User: What surface does this minibinder cover on its target, the co-chaperone protein HscB homolog from Sinobacterium?

Target sequence: MGVLGLEKSFFELFDFDAEYAVDYVELDRRYRLLQQEFHPDRFAAEGDREQRVALQMSAFINEAYDTLKSPLKRAQYLLKLAGKDASGENTTNHDGEFLMQQIMLREQLEEVSEAPDAEVAIEELRESVEQNYEQMIEGFSTAYSKGDYTRATLLVARMQFLFKLLIEVERVEERLLDY

Starting binder: SSSVADVFMNMLPEAMEFLMKAIDELDKSEDEDDDEEAIKKIKKMIRLGIKLIDGLIDLIEDDQ

In silico complex, binder last:
Amino acid sequence: MGVLGLEKSFFELFDFDAEYAVDYVELDRRYRLLQQEFHPDRFAAEGDREQRVALQMSAFINEAYDTLKSPLKRAQYLLKLAGKDASGENTTNHDGEFLMQQIMLREQLEEVSEAPDAEVAIEELRESVEQNYEQMIEGFSTAYSKGDYTRATLLVARMQFLFKLLIEVERVEERLLDY
Amino acid sequence: SSSVADVFMNMLPEAMEFLMKAIDELDKSEDEDDDEEAIKKIKKMIRLGIKLIDGLIDLIEDDQ
């Protein structure tokens, strides 16, 4: 475990292989151990330099944890490690079916308030969007493991788009369930 | 990432094509004296197409 982890990836910081699948229980455990080691309170009696380093390490550990625990952020990070941010060879994608699906999902969201039981309708829509998002996650995992970075990049973009829809669904759900 | 932004930029022509087709359908429907419900559906598709394009632009701008 790299105490000074400045040249280490987020995966290496937590002693993981750079793979999309992550054991969340082990990630949580390793996060807690690292935070105990570098918590600013442990350096309160040290000099200003040591306190600044502890704060920087704690912030770095938090960023790494936040990234690896999020399916979307973890996927984006893996593409960055593979160097795909710098190369865009296939700029044409046939996304008409995906875009039509997004239109239909947004139409369903607009119609929730007119449903006989809006609370049931919004819950069913949330489940449908989440299933779509889970399928994109599975597709990314497969494409990344095969080195198909063009498809992996497409799937991250689609995950980003669906994540925005999940936020809109949550906002509508809050209005329907809270007064 | 510039690569993810390129994916969204490539979606824009397809979204614009959807919107332009919906506008053409509205013009034909009004010329052919179609009923009010059909015209209402086409206008809804135009509104959804505009929302789709706005969403893509937001994602492109967020990635810049």

Reply: Its two helices lie across two helical stretches of the target, roughly Asp95 to Glu111 and Thr150 to Lys164. Every structure and outcome here is a computed prediction, untested by experiment.

User: Could changing the binder's valine 7 to glutamate and arginine 47 to methionine weaken the interaction?

Reply: Yes, it likely weakens it. Glu7 keeps valine's contacts with the target's Thr153, Leu154 and Ala157, but brings a negative charge near Asp95. Met47 touches the target's Glu110 without arginine's salt bridge. Either electrostatic change could be responsible.

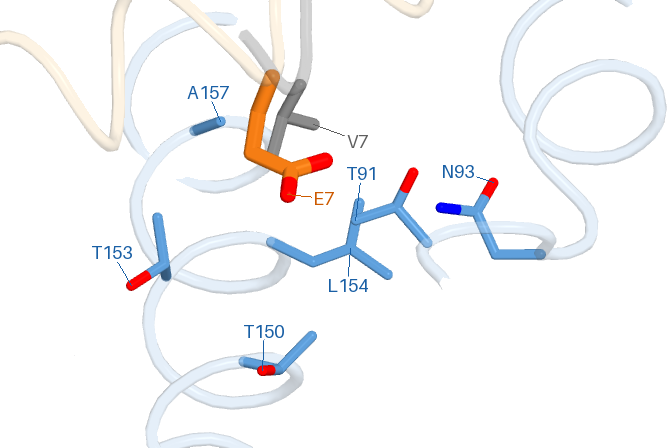
Valine 7 to glutamate near the target's Thr153, Leu154 and Ala157, with the old side chain gray, the new one orange and target residues blue. Here and below, any dashes link polar atoms that lie close in one sampled model; the description keeps to bonds found in a majority of the models.

User: Say whether phenylalanine 8 to tryptophan with leucine 59 to valine hurts or helps binding.

Reply: It is predicted to hurt. In the baseline, the best design so far, Phe8 rests against the target's Ala157 and Gln160, and Leu59 against Phe161 and Lys164. The mutant cannot be placed reliably, so crowding by tryptophan or lost reach with valine remains a guess.

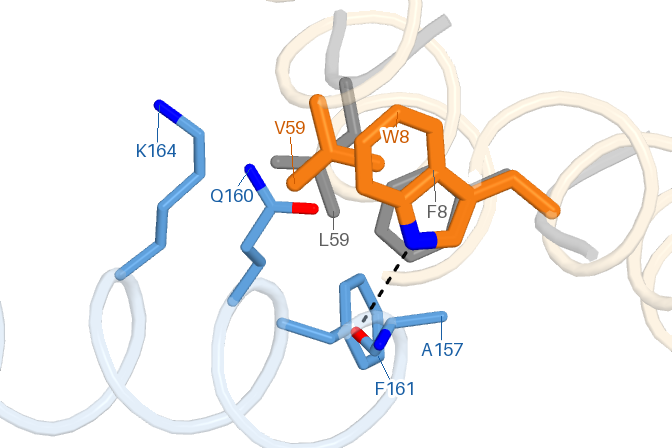
Phenylalanine 8 to tryptophan and leucine 59 to valine, with the target's Ala157, Gln160, Phe161 and Lys164.

User: If we swap serine 1 to valine, phenylalanine 8 to alanine and leucine 56 to methionine, does the binder hold on differently?

Reply: Yes, its predicted hold is far weaker. Ser1 only grazes the target's Asp85, but alanine removes the ring covering Ala157, and methionine alters a contact with Phe161. Lost hydrophobic packing is plausible, though no dependable pose emerges.

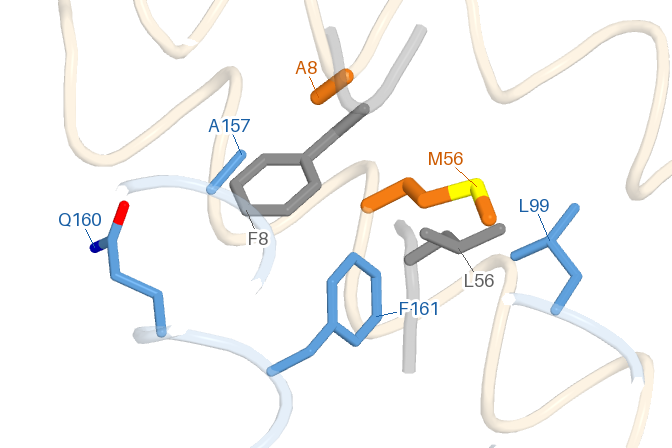
Leucine 56 to methionine and phenylalanine 8 to alanine, with the target's Leu99, Ala157, Gln160 and Phe161.

User: Is valine 4 to serine with leucine 48 to tyrosine an upgrade?

Reply: No, a large predicted downgrade. Val4 ordinarily meets the target's Ala157, while Leu48 lies against Ile103, Arg106 and Glu107. Serine offers less nonpolar surface and tyrosine needs more room, but the mutant's placement is too uncertain to blame either.

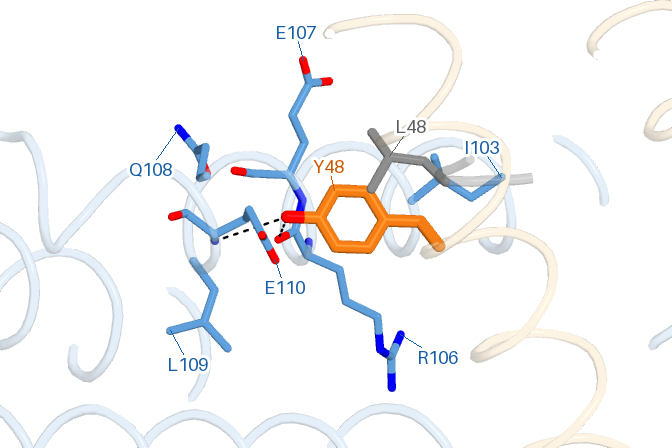
Leucine 48 to tyrosine beside the target's Ile103, Arg106 and Glu107.

User: Could valine 7 to alanine and leucine 48 to glycine weaken the interaction?

Reply: Yes, probably by a lot. Both trim side chains that touch the target, one around Leu154 and the other around Ile103. This baseline may not tolerate losing both, although there is no trustworthy pose to inspect.

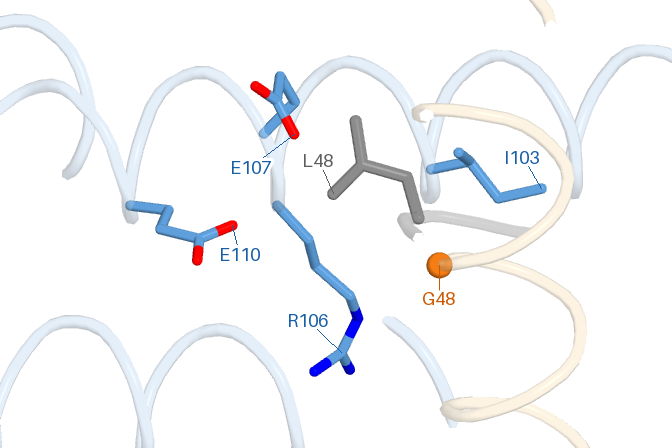
Leucine 48 to glycine beside the target's Ile103, Arg106, Glu107 and Glu110.

User: Do lysine 44 to arginine, methionine 45 to tyrosine and leucine 59 to tyrosine hurt or help together?

Reply: They are expected to hurt badly. Arginine retains the charge that pairs Lys44 with the target's Glu107 and Glu111. The tyrosines add bulk near the target's Ile103 and Phe161, making them likelier suspects, but the binding mode is unresolved.

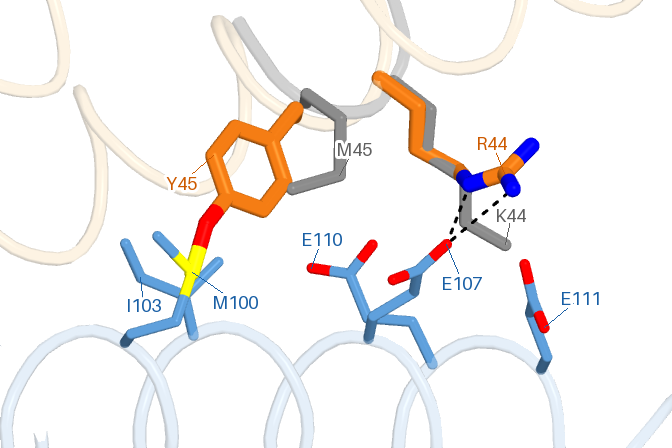
Lysine 44 to arginine and methionine 45 to tyrosine, with the target's Ile103, Glu107, Glu110 and Glu111.

User: With glutamate 14 to isoleucine, lysine 44 to arginine and leucine 48 to glycine, does the hold change?

Reply: Yes, the binder is predicted to lose hold. Isoleucine removes a like charge beside the target's Asp95, but also a hydrogen bond to the Gly96 backbone. Arginine stays positive, and glycine gives up leucine's contacts. Without a credible pose, these effects cannot be separated.

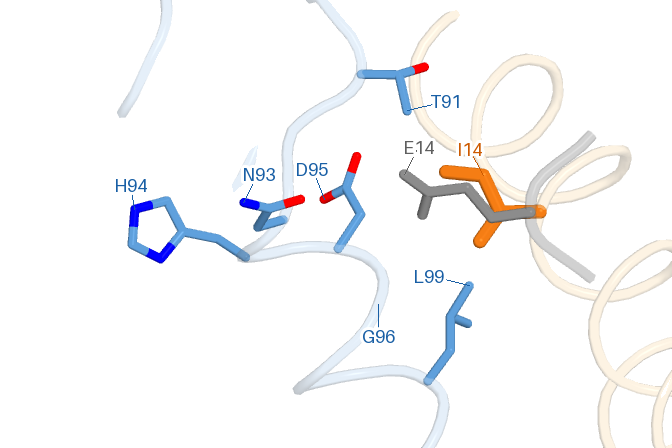
Glutamate 14 to isoleucine near the target's Asp95, Gly96 and Leu99.

User: Is methionine 11 to arginine with glutamate 14 to serine an upgrade?

Reply: No, a steep downgrade in the prediction. Met11 nestles against the target's Asp95, Phe98 and Leu99, a largely nonpolar spot that may suit arginine poorly. Serine also shortens the side chain reaching Gly96. The mutant finds no convincing placement to confirm either explanation.

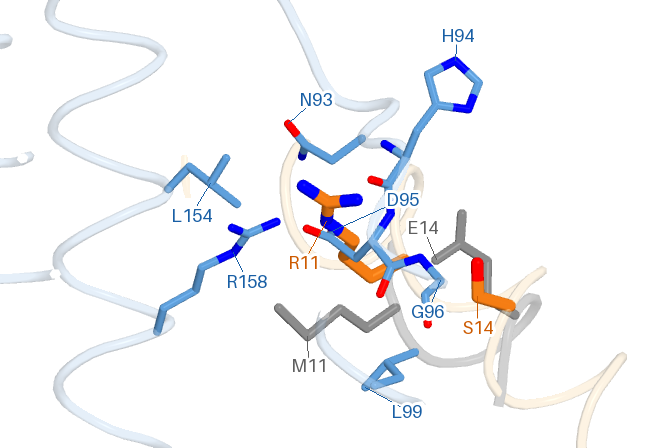
Methionine 11 to arginine and glutamate 14 to serine, laid onto the baseline pose near the target's Asp95, Gly96 and Leu99.

User: Could serine 2 to tyrosine and glycine 55 to threonine weaken the interaction?

Reply: Unlikely; they should strengthen it. Both original residues hardly reach the target. Tyr2 now lies against the target's Thr150 and Thr153, Thr55 meets Phe161, and the binder's Lys51 gains a salt bridge to the target's Glu168. Filling unused space probably helps, and this mutant becomes the baseline.

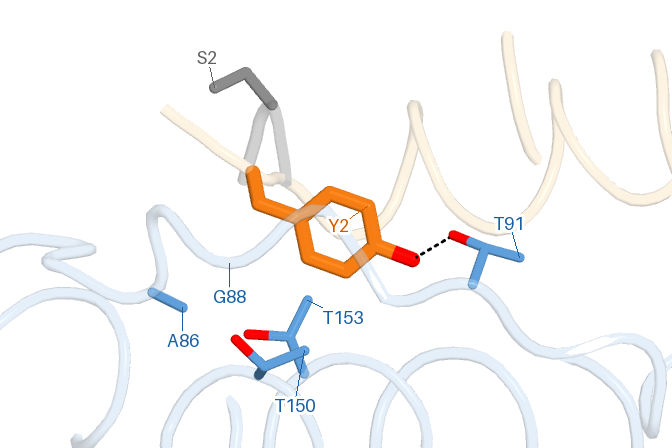
Serine 2 to tyrosine near the target's Ala86, Thr150 and Thr153, with the old binder laid onto the new pose.

User: Say whether lysine 51 to glutamate with aspartate 63 to asparagine hurts or helps.

Reply: It helps, according to the prediction. Asn63 hydrogen bonds to the target's Gln160, where aspartate makes no lasting contact, and the binder's Phe8 reaches the target's Phe161. Glu51 escapes repulsion from the target's Arg106, but loses the Glu168 bridge and sits near negative Glu110. Salt bridges from the binder's Lys44 to Glu107 and Asp62 to Lys164 also drop out, so the contacts explain the gain only partly. Both substitutions carry forward.

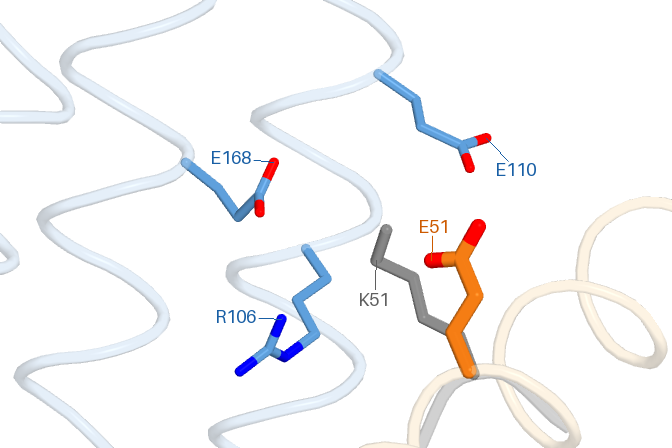
Lysine 51 to glutamate among the target's Arg106, Glu110 and Glu168.

User: If we swap phenylalanine 8 to tyrosine and phenylalanine 18 to histidine, does the binder hold on differently?

Reply: Not really; the predicted hold is about the same. Tyr8 adds hydrogen bonds to the target's Gln160 and the Ala157 backbone but loses Phe161. His18 keeps the target's Met100 and loses Ile103. Polar gains may offset lost packing, and the baseline stays.

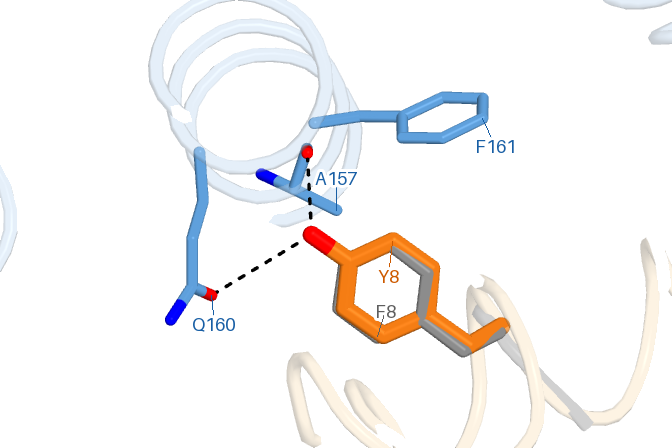
Phenylalanine 8 to tyrosine beside the target's Ala157, Gln160 and Phe161.

User: Is phenylalanine 8 to isoleucine with leucine 59 to tyrosine an upgrade?

Reply: No, a major predicted downgrade. Ile8 retains the target's Ala157 but no longer reaches Gln160 or Phe161. Tyr59 keeps Phe161 and Lys164 but also loses Gln160. This patch seems to prefer a flat ring at binder position 8 and leucine at 59, though neither substitution is isolated.

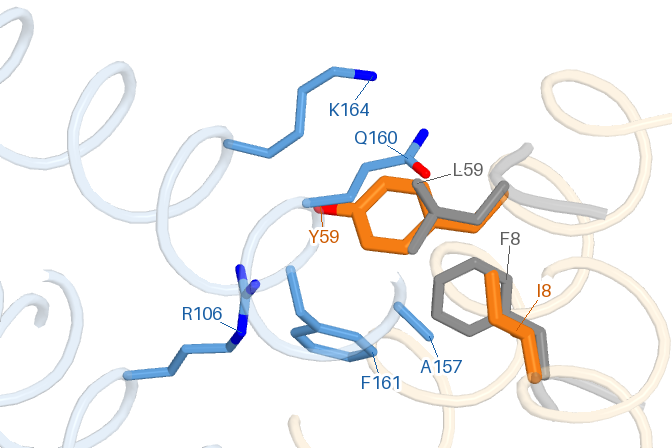
Leucine 59 to tyrosine and phenylalanine 8 to isoleucine, with the target's Ala157, Gln160, Phe161 and Lys164.

User: Could tyrosine 2 to serine and phenylalanine 8 to tyrosine weaken the interaction?

Reply: Unlikely; it should stay similar. Ser2 gives up contacts with the target's Ala86 and Thr150 and a hydrogen bond to Asn93. Tyr8 again bonds to Gln160 and the Ala157 backbone, this time keeping Phe161. Either that compensates or Tyr2 contributes little. Neither substitution is kept.

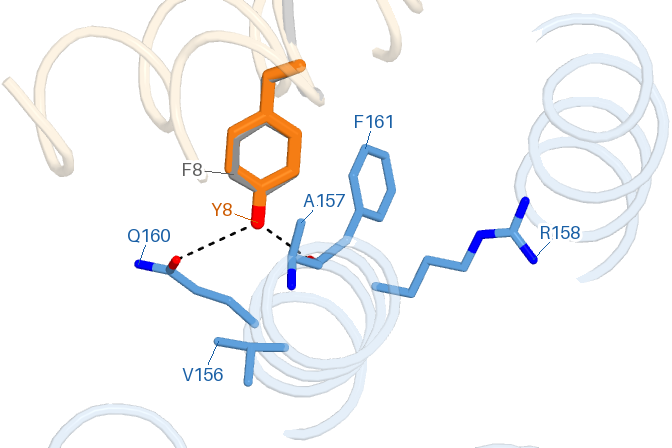
Phenylalanine 8 to tyrosine with the target's Ala157, Gln160 and Phe161.

User: Does valine 7 to alanine with leucine 48 to alanine hurt or help?

Reply: Neither, as modelled. Ala7 keeps only the target's Leu154, and Ala48 just brushes Arg106 and Glu107, which leucine covers. Meanwhile the binder's Lys44 gains a salt bridge to the target's Glu114. Neither larger side chain appears essential in this baseline, which remains unchanged.

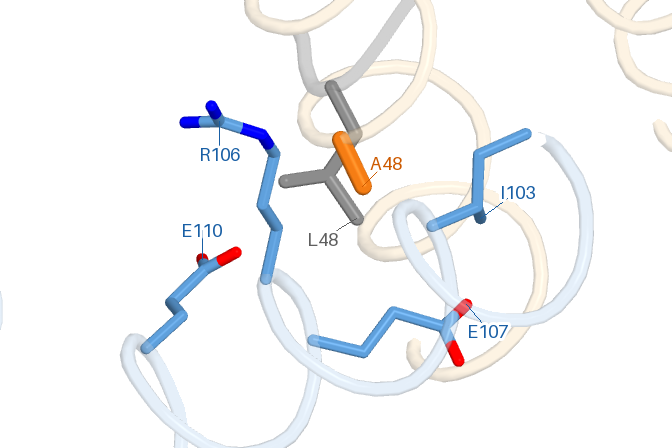
Leucine 48 to alanine beside the target's Ile103, Arg106 and Glu107.

User: With glutamate 14 to isoleucine, phenylalanine 18 to leucine and lysine 44 to arginine, does the binder hold on differently?

Reply: Yes, it is expected to hold on better, in a shifted pose. Ile14 trades the target's Asp95 and Gly96 for nonpolar Leu99, while Leu18 keeps Met100 but loses Ile103. Arg44 bridges to Glu110 as well as lysine's partner Glu111, and the binder's Met45 settles against the target's Ile103. Better matching of nonpolar and acidic patches may explain it. Ile14 and Arg44 also appear in an earlier, weaker mutant, so context matters. All three join the baseline.

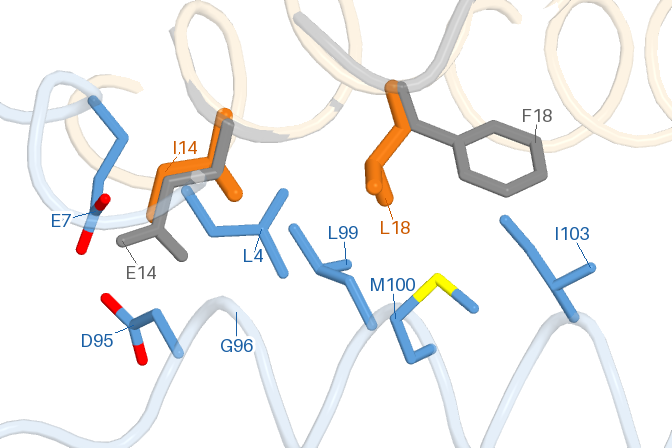
Glutamate 14 to isoleucine and phenylalanine 18 to leucine near the target's Leu99, Met100 and Ile103, with the old binder laid onto the new pose.

User: Is tyrosine 2 to tryptophan with leucine 56 to tyrosine an upgrade?

Reply: No, it is a severe predicted downgrade. Both enlarge existing contacts, Tyr2 with the target's Thr150 and Thr153, and Leu56 with Phe161. The larger rings may not fit, but no reliable arrangement emerges to show it.

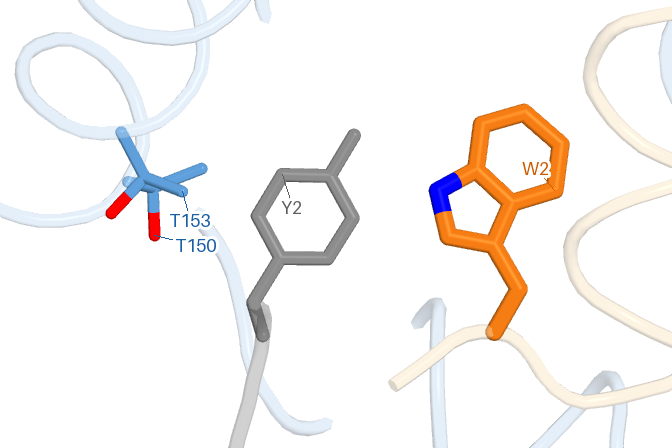
Tyrosine 2 to tryptophan, laid onto the baseline pose beside the target's Thr150 and Thr153.

User: Could leucine 48 to glycine and leucine 52 to valine weaken the interaction?

Reply: Unlikely; they should strengthen it. Gly48 gives up nearly all of leucine's contact with the target's Ile103, Arg106 and Glu107. Val52 keeps Ile103 and Phe161 and exchanges Leu99 for Gln102. The binder's Leu18 now reaches the target's Leu99 and Ile103, and its Lys41 meets Glu107. Smaller side chains may let the helices settle differently. Gly48 also features in two weaker mutants, so its value probably depends on its neighbours. This becomes the baseline.

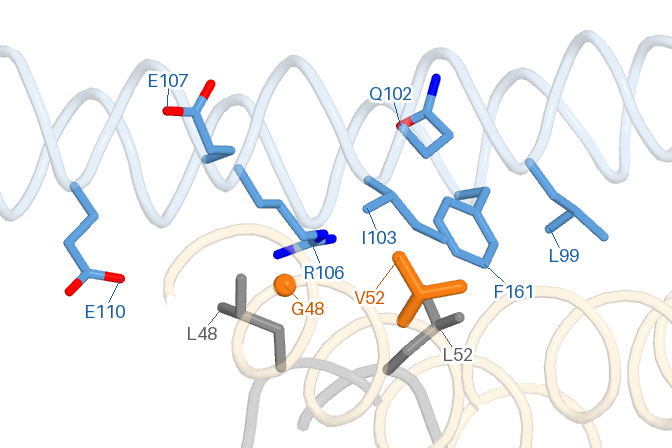
Leucine 52 to valine and leucine 48 to glycine, with the target's Gln102, Ile103, Arg106 and Phe161.

User: Say whether arginine 44 to serine with leucine 56 to tyrosine hurts or helps.

Reply: It is predicted to hurt greatly. Ser44 hydrogen bonds to the target's Glu110 but forfeits arginine's salt bridges with Glu107 and Glu111. Tyr56 adds Leu99 to its Phe161 contact, yet the binder's Phe8, Met11 and Leu18 lose the target's Phe161, Phe98 and Ile103, respectively. Lost charge pairing and disturbed packing could both contribute, and the baseline stands.

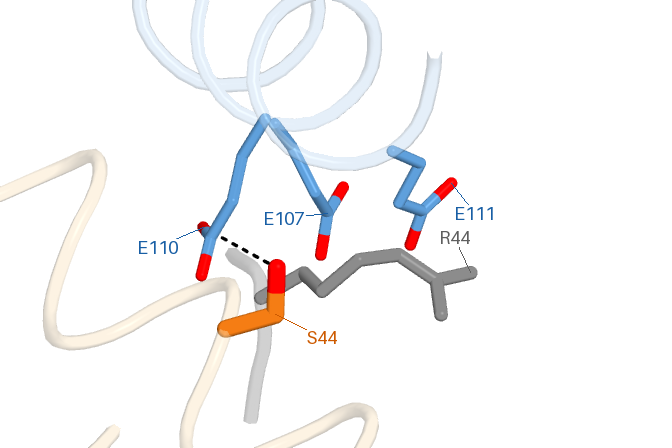
Arginine 44 to serine facing the target's Glu107, Glu110 and Glu111.

User: Which design comes out best, and what does this target want?

Reply: The best is the mutant that introduces Gly48 and Val52, and it also carries Tyr2, Ile14, Leu18, Arg44, Glu51, Thr55 and Asn63. Its predicted binding is far better than the start's, with a confidently modelled interface.

Final binder: SYSVADVFMNMLPIAMELLMKAIDELDKSEDEDDDEEAIKKIKRMIRGGIEVIDTLIDLIEDNQ

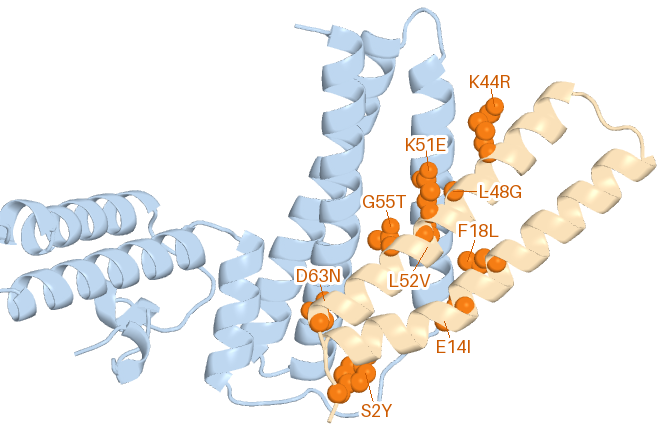
The final complex, with the target pale blue, the binder pale orange and side chains that differ from the start as orange spheres.

The predictions favor a nonpolar centre. The binder's Met11, Ile14 and Leu18 gather around the target's Leu99, while Val52, Thr55, Leu56 and Leu59 surround its Phe161. Binder position 8 suits phenylalanine or tyrosine over the target's Ala157, and position 48 can be small in the right surroundings.

Around that centre, they favor complementary polar groups. The binder's Arg44 and Arg47 face the target's Glu107, Glu110 and Glu111. In the final model, its Glu51 pairs with the target's Arg106, Asp62 with Lys164, and Asn63 with Gln160.

They disfavor mutants with charge at binder positions 7 or 11, no positive charge at 44 or 47, tyrosine at 56 or 59, or tryptophan or a nonaromatic residue at 8. Because every substitution comes with others, these preferences are inferred from combinations.